# Fitting a minibinder to a flavin reductase surface

The surface covered by the binder consists mainly of β-strands, bordered by loops and a short stretch of helix. It belongs to a flavin reductase family protein from an unclassified Sphingomonas, and the sequence shown may be a single domain.

Target sequence: MTDIRSDFLQGMSLAASTVNIVTTDGPHGKAGVTVSAMTSVSADGARPVLLVCINQACSGAGPIIANGVFAVNVLRENQAAISDTFAGRLGERGEGRFDCAHWTRSETGVPMLADALVAFDCRLLDQQMIGTHHVLFGSVEAVQLSTPGKPLIYANRSYAVPAELGPDSVLAAGSRH

The starting binder has 69 residues and three helices: GDDEDEEALKEVSELIYELIKYFREGDLEGVAKPLKEIGKVVDGLDPATSDAILQQLIQAFQAYFQEDQ

In silico complex, binder last:
């Protein structure tokens, strides 16, 4: 039988998440990394807060933390190639990864994916190494909302897209009696 | 061992509660201490326990945010 770590990792692989590119530019360099561990923390207070978790092995982690500014670019269903690029799966490294897409700049100078589903322009509030990941808390200074669309999802170790549950899906399931 | 893991989980649960309290109050400077203490508690623990703590943190914020909507 598998141990609890193995069961946990398998279980978490079933939990769907958006696919995000965390990007930065500043005195410590331009970098980006694909991240699936992202969640809201608070919409209360002076600014909303989110968190992202970045594996310590990712080359982008240092610049993101040291610059203290970053964007969270939520990918659209048709942007898996951008995800693969910033995950290091397509061979491009460093700043060359940014050639895969069109970027604008936030007021703090951070690359924002021009056609992201949504992008959050953030300042680093705090970070802590927990396990093998840097947990970054970001203050959301601006939100780039774009045309409506569907997010790119990661679940079952693969890319997916959401599907709406309509009344016909309930009727179709019942008609199979 | 089991005693060390159980004590660490108790401490983390209390520290996560403190984190949520500070975020609820809008006291972003207050967040730094409990967050750093979570890091210290996980220091030296095996990777499986450390990963579970990280997921506990993420899930706690997800639940808290949903309740505040």
């Amino acid at each position: 039988m598998t141990d609890i770590r193995s069961d946990f990792l398998q279980g978490m692989s079933l939990a769907a998440s958006t696919v995000n590119i965390v990007t930065t530019d500043g005195p410590h360099g331009k970098a980006g990394v694909t991240v699936s561990a992202m969640t809201s923390v608070s919409a209360d207070g002076a600014r909303p807060v989110l968190l992202v978790c970045i594996n310590q092995a990712c080359s982008g982690a240092g610049p993101i933390i040291a610059n203290g500014v970053f964007a969270v670019n939520v990918l659209r269903e048709n942007q898996a190639a951008i995800s693969d690029t910033f995950a290091g799966r397509l061979g491009e490294r460093g700043e060359g990864r940014f050639d895969c897409a069109h970027w604008t700049r936030s007021e703090t100078g951070v690359p924002m994916l021009a056609d992201a589903l949504v992008a959050f322009d953030c300042r680093l509030l705090d970070q802590q190494m927990i396990g093998t990941h840097h947990v970054l808390f970001g203050s959301v200074e601006a939100v780039q909302l774009s045309t409506p669309g569907k997010p790119l999802i990661y679940a079952n170790r693969s890319y997916a897209v959401p599907a709406e549950l309509g009344p016909d899906s309930v009727l179709a399931a019942g008609s199979r009696h | 061992g089991d005693d060390e893991d159980e004590e660490a989980l108790k401490e983390v649960s209390e520290l996560i509660y403190e984190l949520i309290k500070y975020f609820r109050e809008g006291d972003l400077e207050g967040v730094a201490k409990p967050l750093k203490e979570i890091g210290k508690v996980v220091d030296g623990l095996d990777p499986a326990t450390s990963d579970a703590i990280l997921q506990q943190l993420i899930q706690a914020f997800q639940a808290y945010f949903q309740e505040d909507q």

All structures and binding effects here are computed predictions, and none is an experimental measurement. Each candidate changes the working design, the best binder so far, and is compared with it. The starting design has no reliably predicted placement on the target.

## The binder's loop and helix faces

The first candidate, G26R, is computed to be unfavorable. It puts a long, charged side chain in place of a flexible glycine between binder helices 1 and 2. Neither version docks convincingly, so contacts offer no explanation.

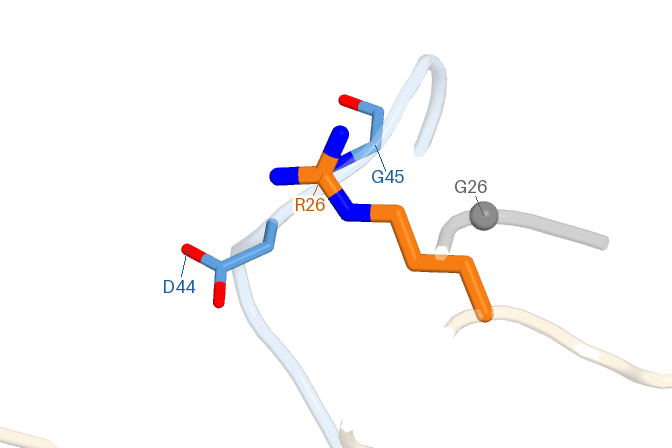
G26R near target Asp44 and Gly45, with the old side chain gray, the new one orange and target residues blue. Dashes in these pictures mark polar contacts in a single prediction; the text counts only contacts that most of the models share.

L28K+L54F+Q55E+F65L also gives a predicted loss. The changes add charges to binder helices 2 and 3 and move aromatic bulk along helix 3. The placement stays uncertain, and no single change can be blamed.

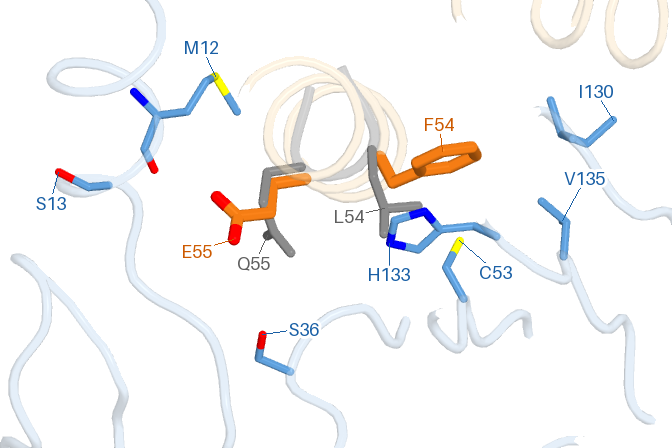
L54F and Q55E, with the old binder overlaid on the new pose, near target Met12, Cys53, Ile130 and His133.

Y64D, in helix 3, is expected to enhance affinity and enters the working design. The binder now has a credible placement, yet Asp64 makes no consistent contact with the target. The benefit of trading a ring for a small acidic group may therefore be indirect.

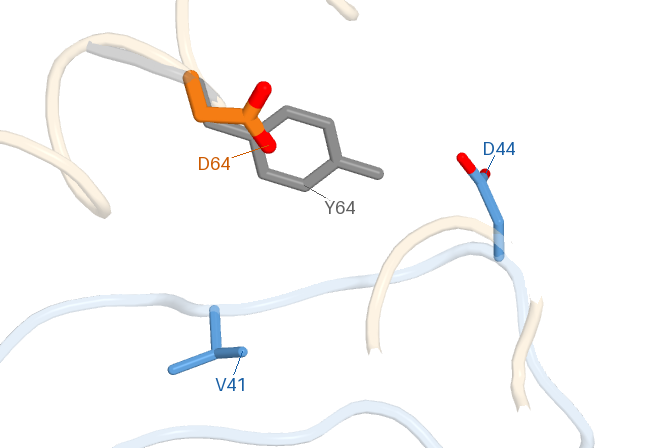
Y64D with target Val41 and Asp44.

For V42A+Q62K the predicted effect is positive, and both changes are kept. In binder helix 2, Val42 rests against target Ile130, whereas the smaller Ala42 only grazes Ile130 and Gly131. Position 62, in helix 3, just brushes target Thr39 as either glutamine or lysine. No substantial new contact at either position explains the result.

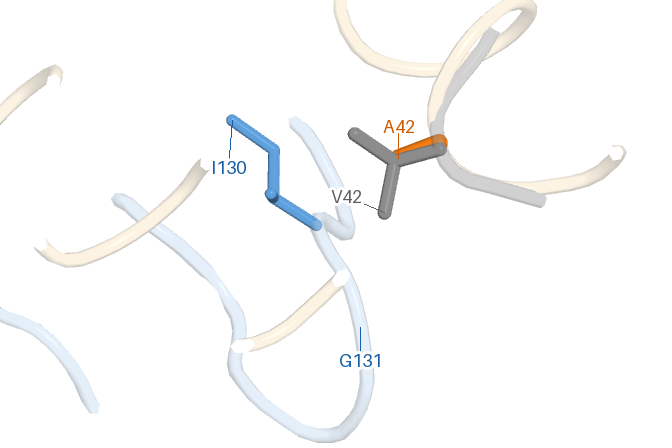
V42A beside target Ile130 and Gly131.

## The strands around target Phe137

F23W+L35F brings a large predicted loss, and the binder no longer settles reliably on the target. In the working design, Phe23 of helix 1 lies against target Val41, Val49 and Phe137, while Leu35 of helix 2 meets target Asp126, Gln128 and Phe137. Enlarging two side chains that share Phe137 may crowd the site, although this pair cannot show whether one alone would do so.

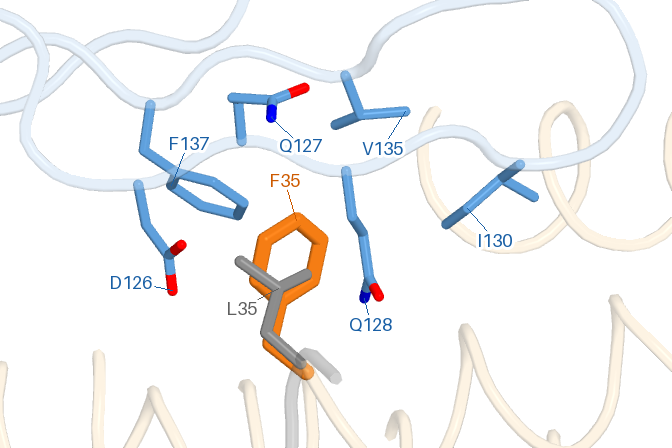
L35F among target Asp126, Gln128, Val135 and Phe137.

A32S+Q69H is computed to be favorable and is carried forward. Serine adds a hydroxyl to binder helix 2 but, like alanine, only skims target Asp126. The binder's terminal residue has no lasting target contact before or after, so the contacts leave the gain unexplained.

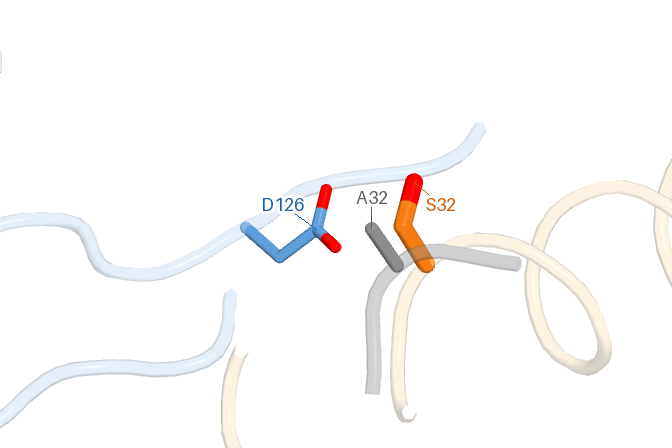
A32S next to target Asp126.

L35T+A42N is expected to reduce affinity sharply, and the placement becomes uncertain. Threonine is shorter and more polar than binder Leu35 and probably covers target Phe137 poorly. Asparagine brings a polar amide to where binder Ala42 approaches target Ile130. Either change could be responsible.

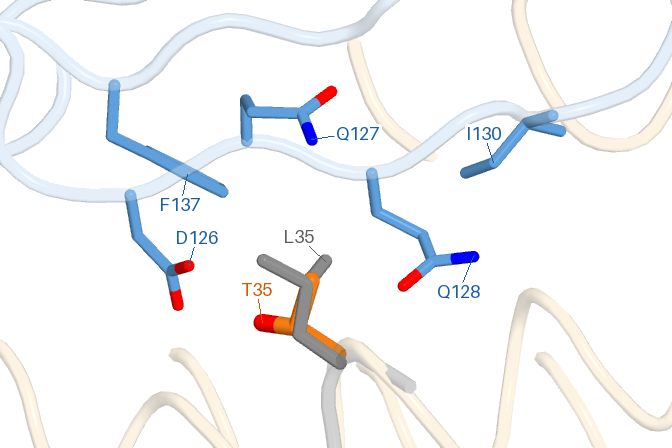
L35T facing target Asp126, Gln128 and Phe137.

L9M+L35F+L54V+L57I yields a predicted gain and becomes the working design. Binder Phe35 retains the leucine's partners and adds target Gln127 and Val135. In helix 3, Val54 keeps contact with target Cys53, Ile130 and His133 and also reaches Val135. Position 57 gives up Val135, its isoleucine only grazing target Leu51 and Ile130. Position 9, in helix 1, stays out of steady contact.

Elsewhere, binder Asp51 gains packing against target Thr132 and a hydrogen bond to its backbone, while binder Ile38 loses Ile130. The credit cannot be divided among the four changes. Still, Phe35 is accommodated here, which casts suspicion on Trp23, or its pairing with Phe35, in the earlier loss.

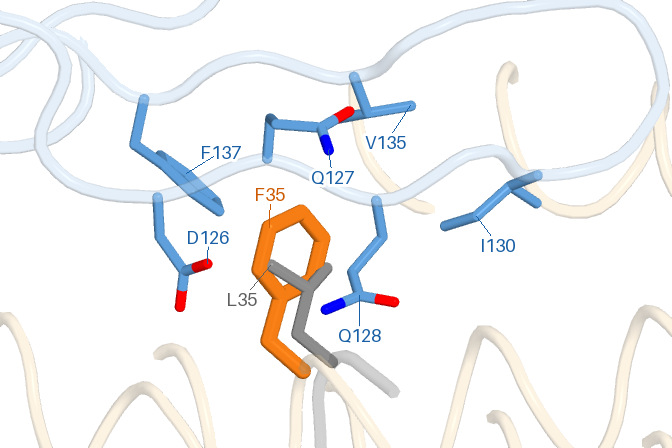
L35F with target Gln127, Val135, Phe137 and neighboring residues.

## The rim at target Asp44

The predicted effect of E37Q+D68R is positive, and both changes are retained. Binder Asp68, at the end of helix 3, has no steady partner, but Arg68 forms a salt bridge with Asp44 in a target loop. Binder Ala52 and Ile58 also gain packing against target Phe8 and Thr39, respectively. Position 37, in helix 2, makes no regular contact in either form. Opposite charges are a plausible source of the gain, though D68R is not tested alone.

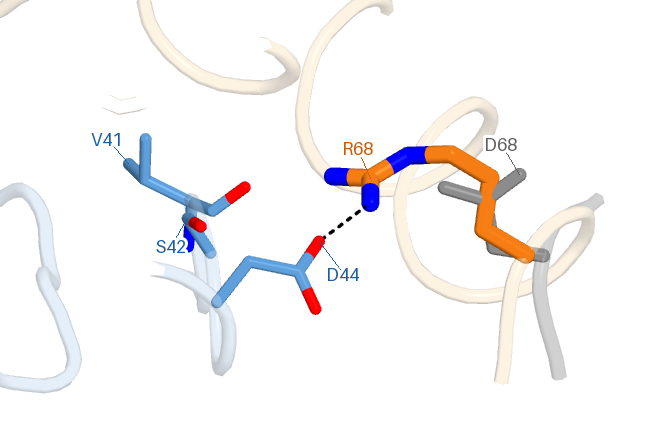
D68R near target Val41, Ser42 and Asp44.

## The strands and turn from target Leu125 to Phe137

S32T+F35I is computed to be unfavorable, so the working design stands. Binder Thr32 makes a hydrogen bond to target Asp126, but Ile35 keeps only Gln128 and Phe137, losing Asp126, Gln127 and Val135. Binder Lys36 also parts from target Gln128, and binder Gln55 from target Phe8. Isoleucine branches close to the backbone and may fit this surface poorly, at a cost that the new hydrogen bond does not appear to repay.

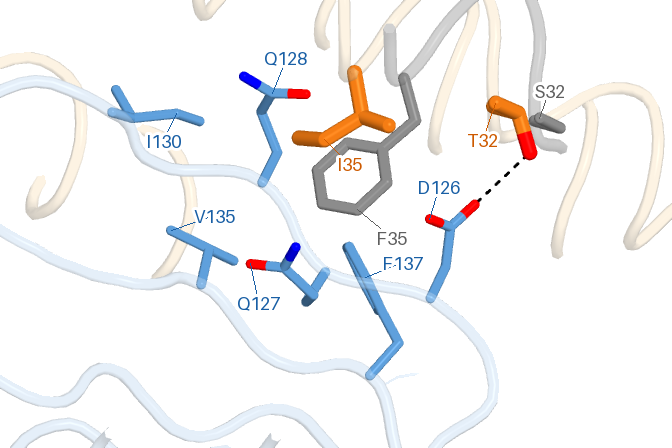
F35I and S32T with target Asp126, Gln128, Val135 and Phe137.

F23Y leads to a predicted loss. Binder Tyr23 touches the same target residues as phenylalanine, Val41, Val49 and Phe137, but binder Leu28 loses target Leu125 and binder Lys36 loses target Gln128. The only added group is a hydroxyl, which may be awkward to fit beside these nonpolar side chains and may shift the neighboring helix.

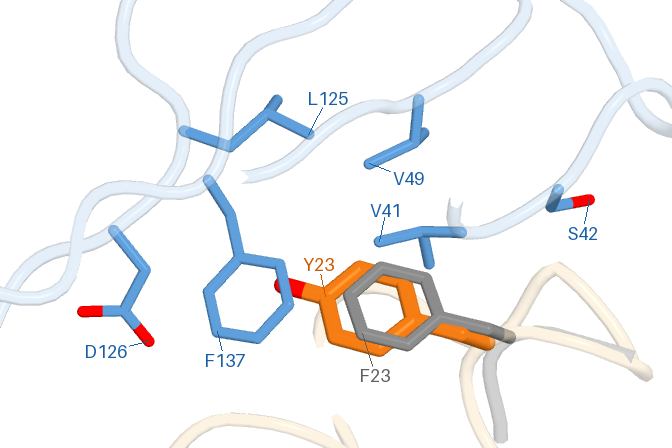
F23Y among target Val41, Val49, Leu125 and Phe137.

D51N+I53V, in helix 3, leaves predicted affinity essentially unchanged and is not adopted. Binder Asn51 preserves the hydrogen bonds to target Thr132, including the one to its backbone, and Val53 still rests on target Ile130. Packing is lost between position 51 and Thr132, and between binder Ala52 and target Phe8. These hydrogen bonds seem not to require a negative charge.

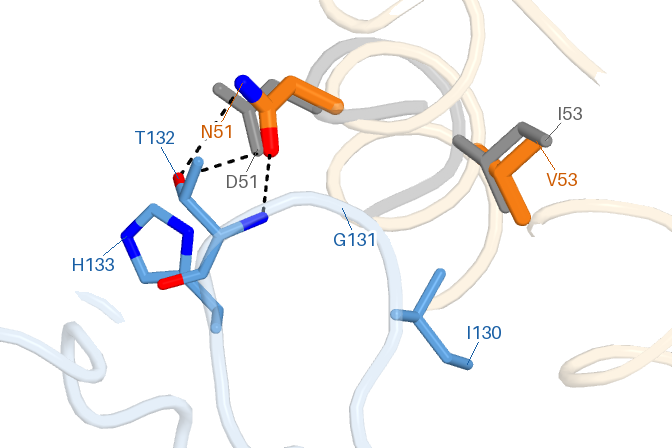
D51N and I53V beside target Ile130, Gly131, Thr132 and His133.

F35L+D51N is likewise computed to be neutral, and the working design stays. Binder Leu35 holds all the phenylalanine's target partners except Val135, and Asn51 again keeps the hydrogen bonds to target Thr132 without the packing. Binder Lys36 slips off target Gln128. Each replacement preserves much of the original chemistry, which probably explains the tolerance.

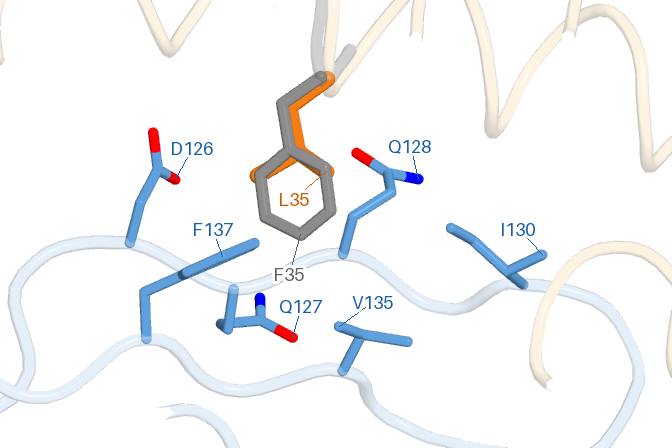
F35L against target Asp126, Gln127, Gln128, Val135 and Phe137.

## The nonpolar center

L19F+F61E is computed to be strongly unfavorable, leaving no dependable placement. In the working design, Phe61 of helix 3 lies on target Val41, Leu51 and Phe137. Glutamate would remove that ring and put a charge against nonpolar side chains, a likely cause of the loss. Binder Leu19, in helix 1, has no steady target contact, but enlarging it could also disturb the binder's own fold.

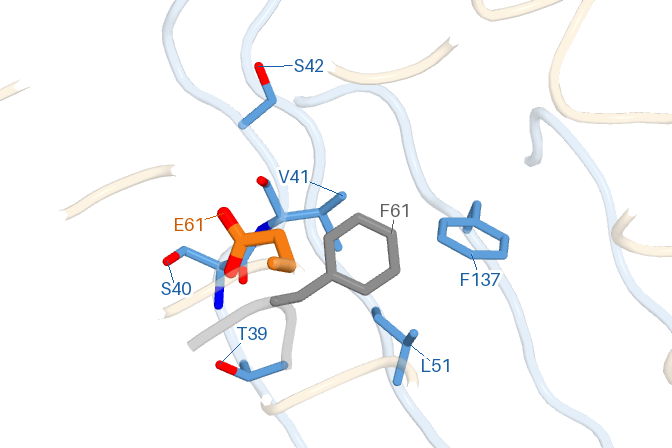
F61E near target Val41, Leu51 and Phe137.

F35L alone has no appreciable predicted effect and is not kept. Binder Leu35 again misses target Val135 while holding Asp126, Gln127, Gln128 and Phe137, and binder Lys36 loses Gln128. Those two lost contacts thus appear dispensable. It also seems unlikely that the ring at position 35 alone produced the earlier gain from four changes.

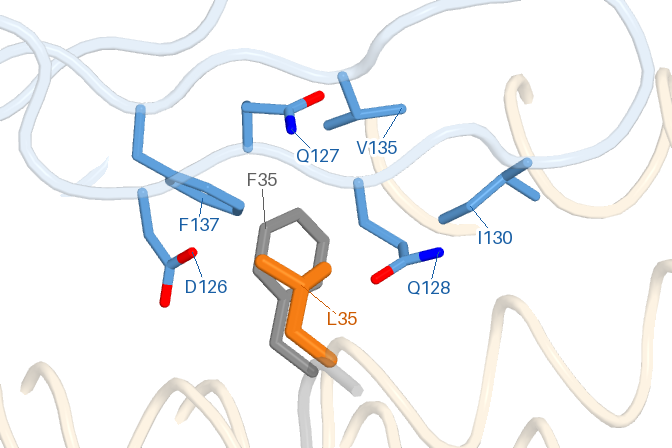
F35L by itself, with target Gln128, Val135 and Phe137.

## What this surface asks of a binder

The best design is the candidate that introduces E37Q+D68R. It has a confidently modelled interface and is predicted to bind far better than the start.

Its sequence is: GDDEDEEAMKEVSELIYELIKYFREGDLEGVSKPFKQIGKVADGLDPATSDAIVQQIIQAFKADFQERH

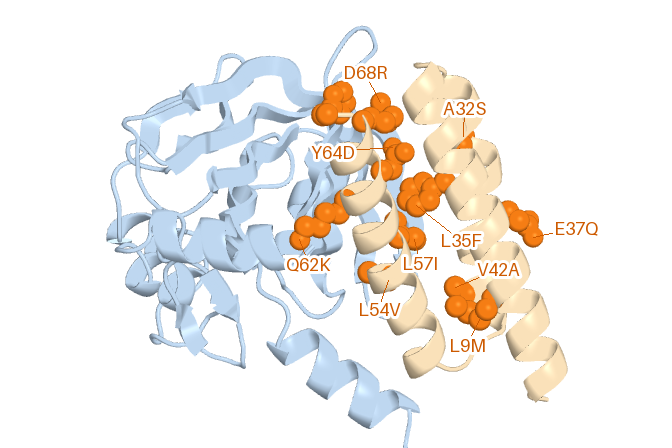
The final complex, with the target pale blue, the binder pale orange and side chains that differ from the start as orange spheres.

The predictions favor a nonpolar center in which binder positions 23, 35 and 61 surround target Phe137. Phenylalanine suits 23 and 61, while phenylalanine and leucine serve about equally at 35.

Helix 3 supplies much of the remaining interface. Its aliphatic residues at 53, 54 and 58 together cover target Ile130, Val135, Cys53 and Thr39. Binder Ala52 and Gln55 meet target Phe8, and binder Phe65 lies along target Ser40 to Ala43, although these contacts are not tested individually. At the edges, the models favor aspartate or asparagine at binder 51 for hydrogen bonding to target Thr132, and arginine at 68 opposite target Asp44. They also prefer aspartate to tyrosine at binder 64, despite its lack of steady contact.

The clearest change to avoid is tyrosine at binder 23. Tryptophan at 23, threonine or isoleucine at 35, and glutamate at 61 also accompany predicted losses, though each appears only alongside a second change.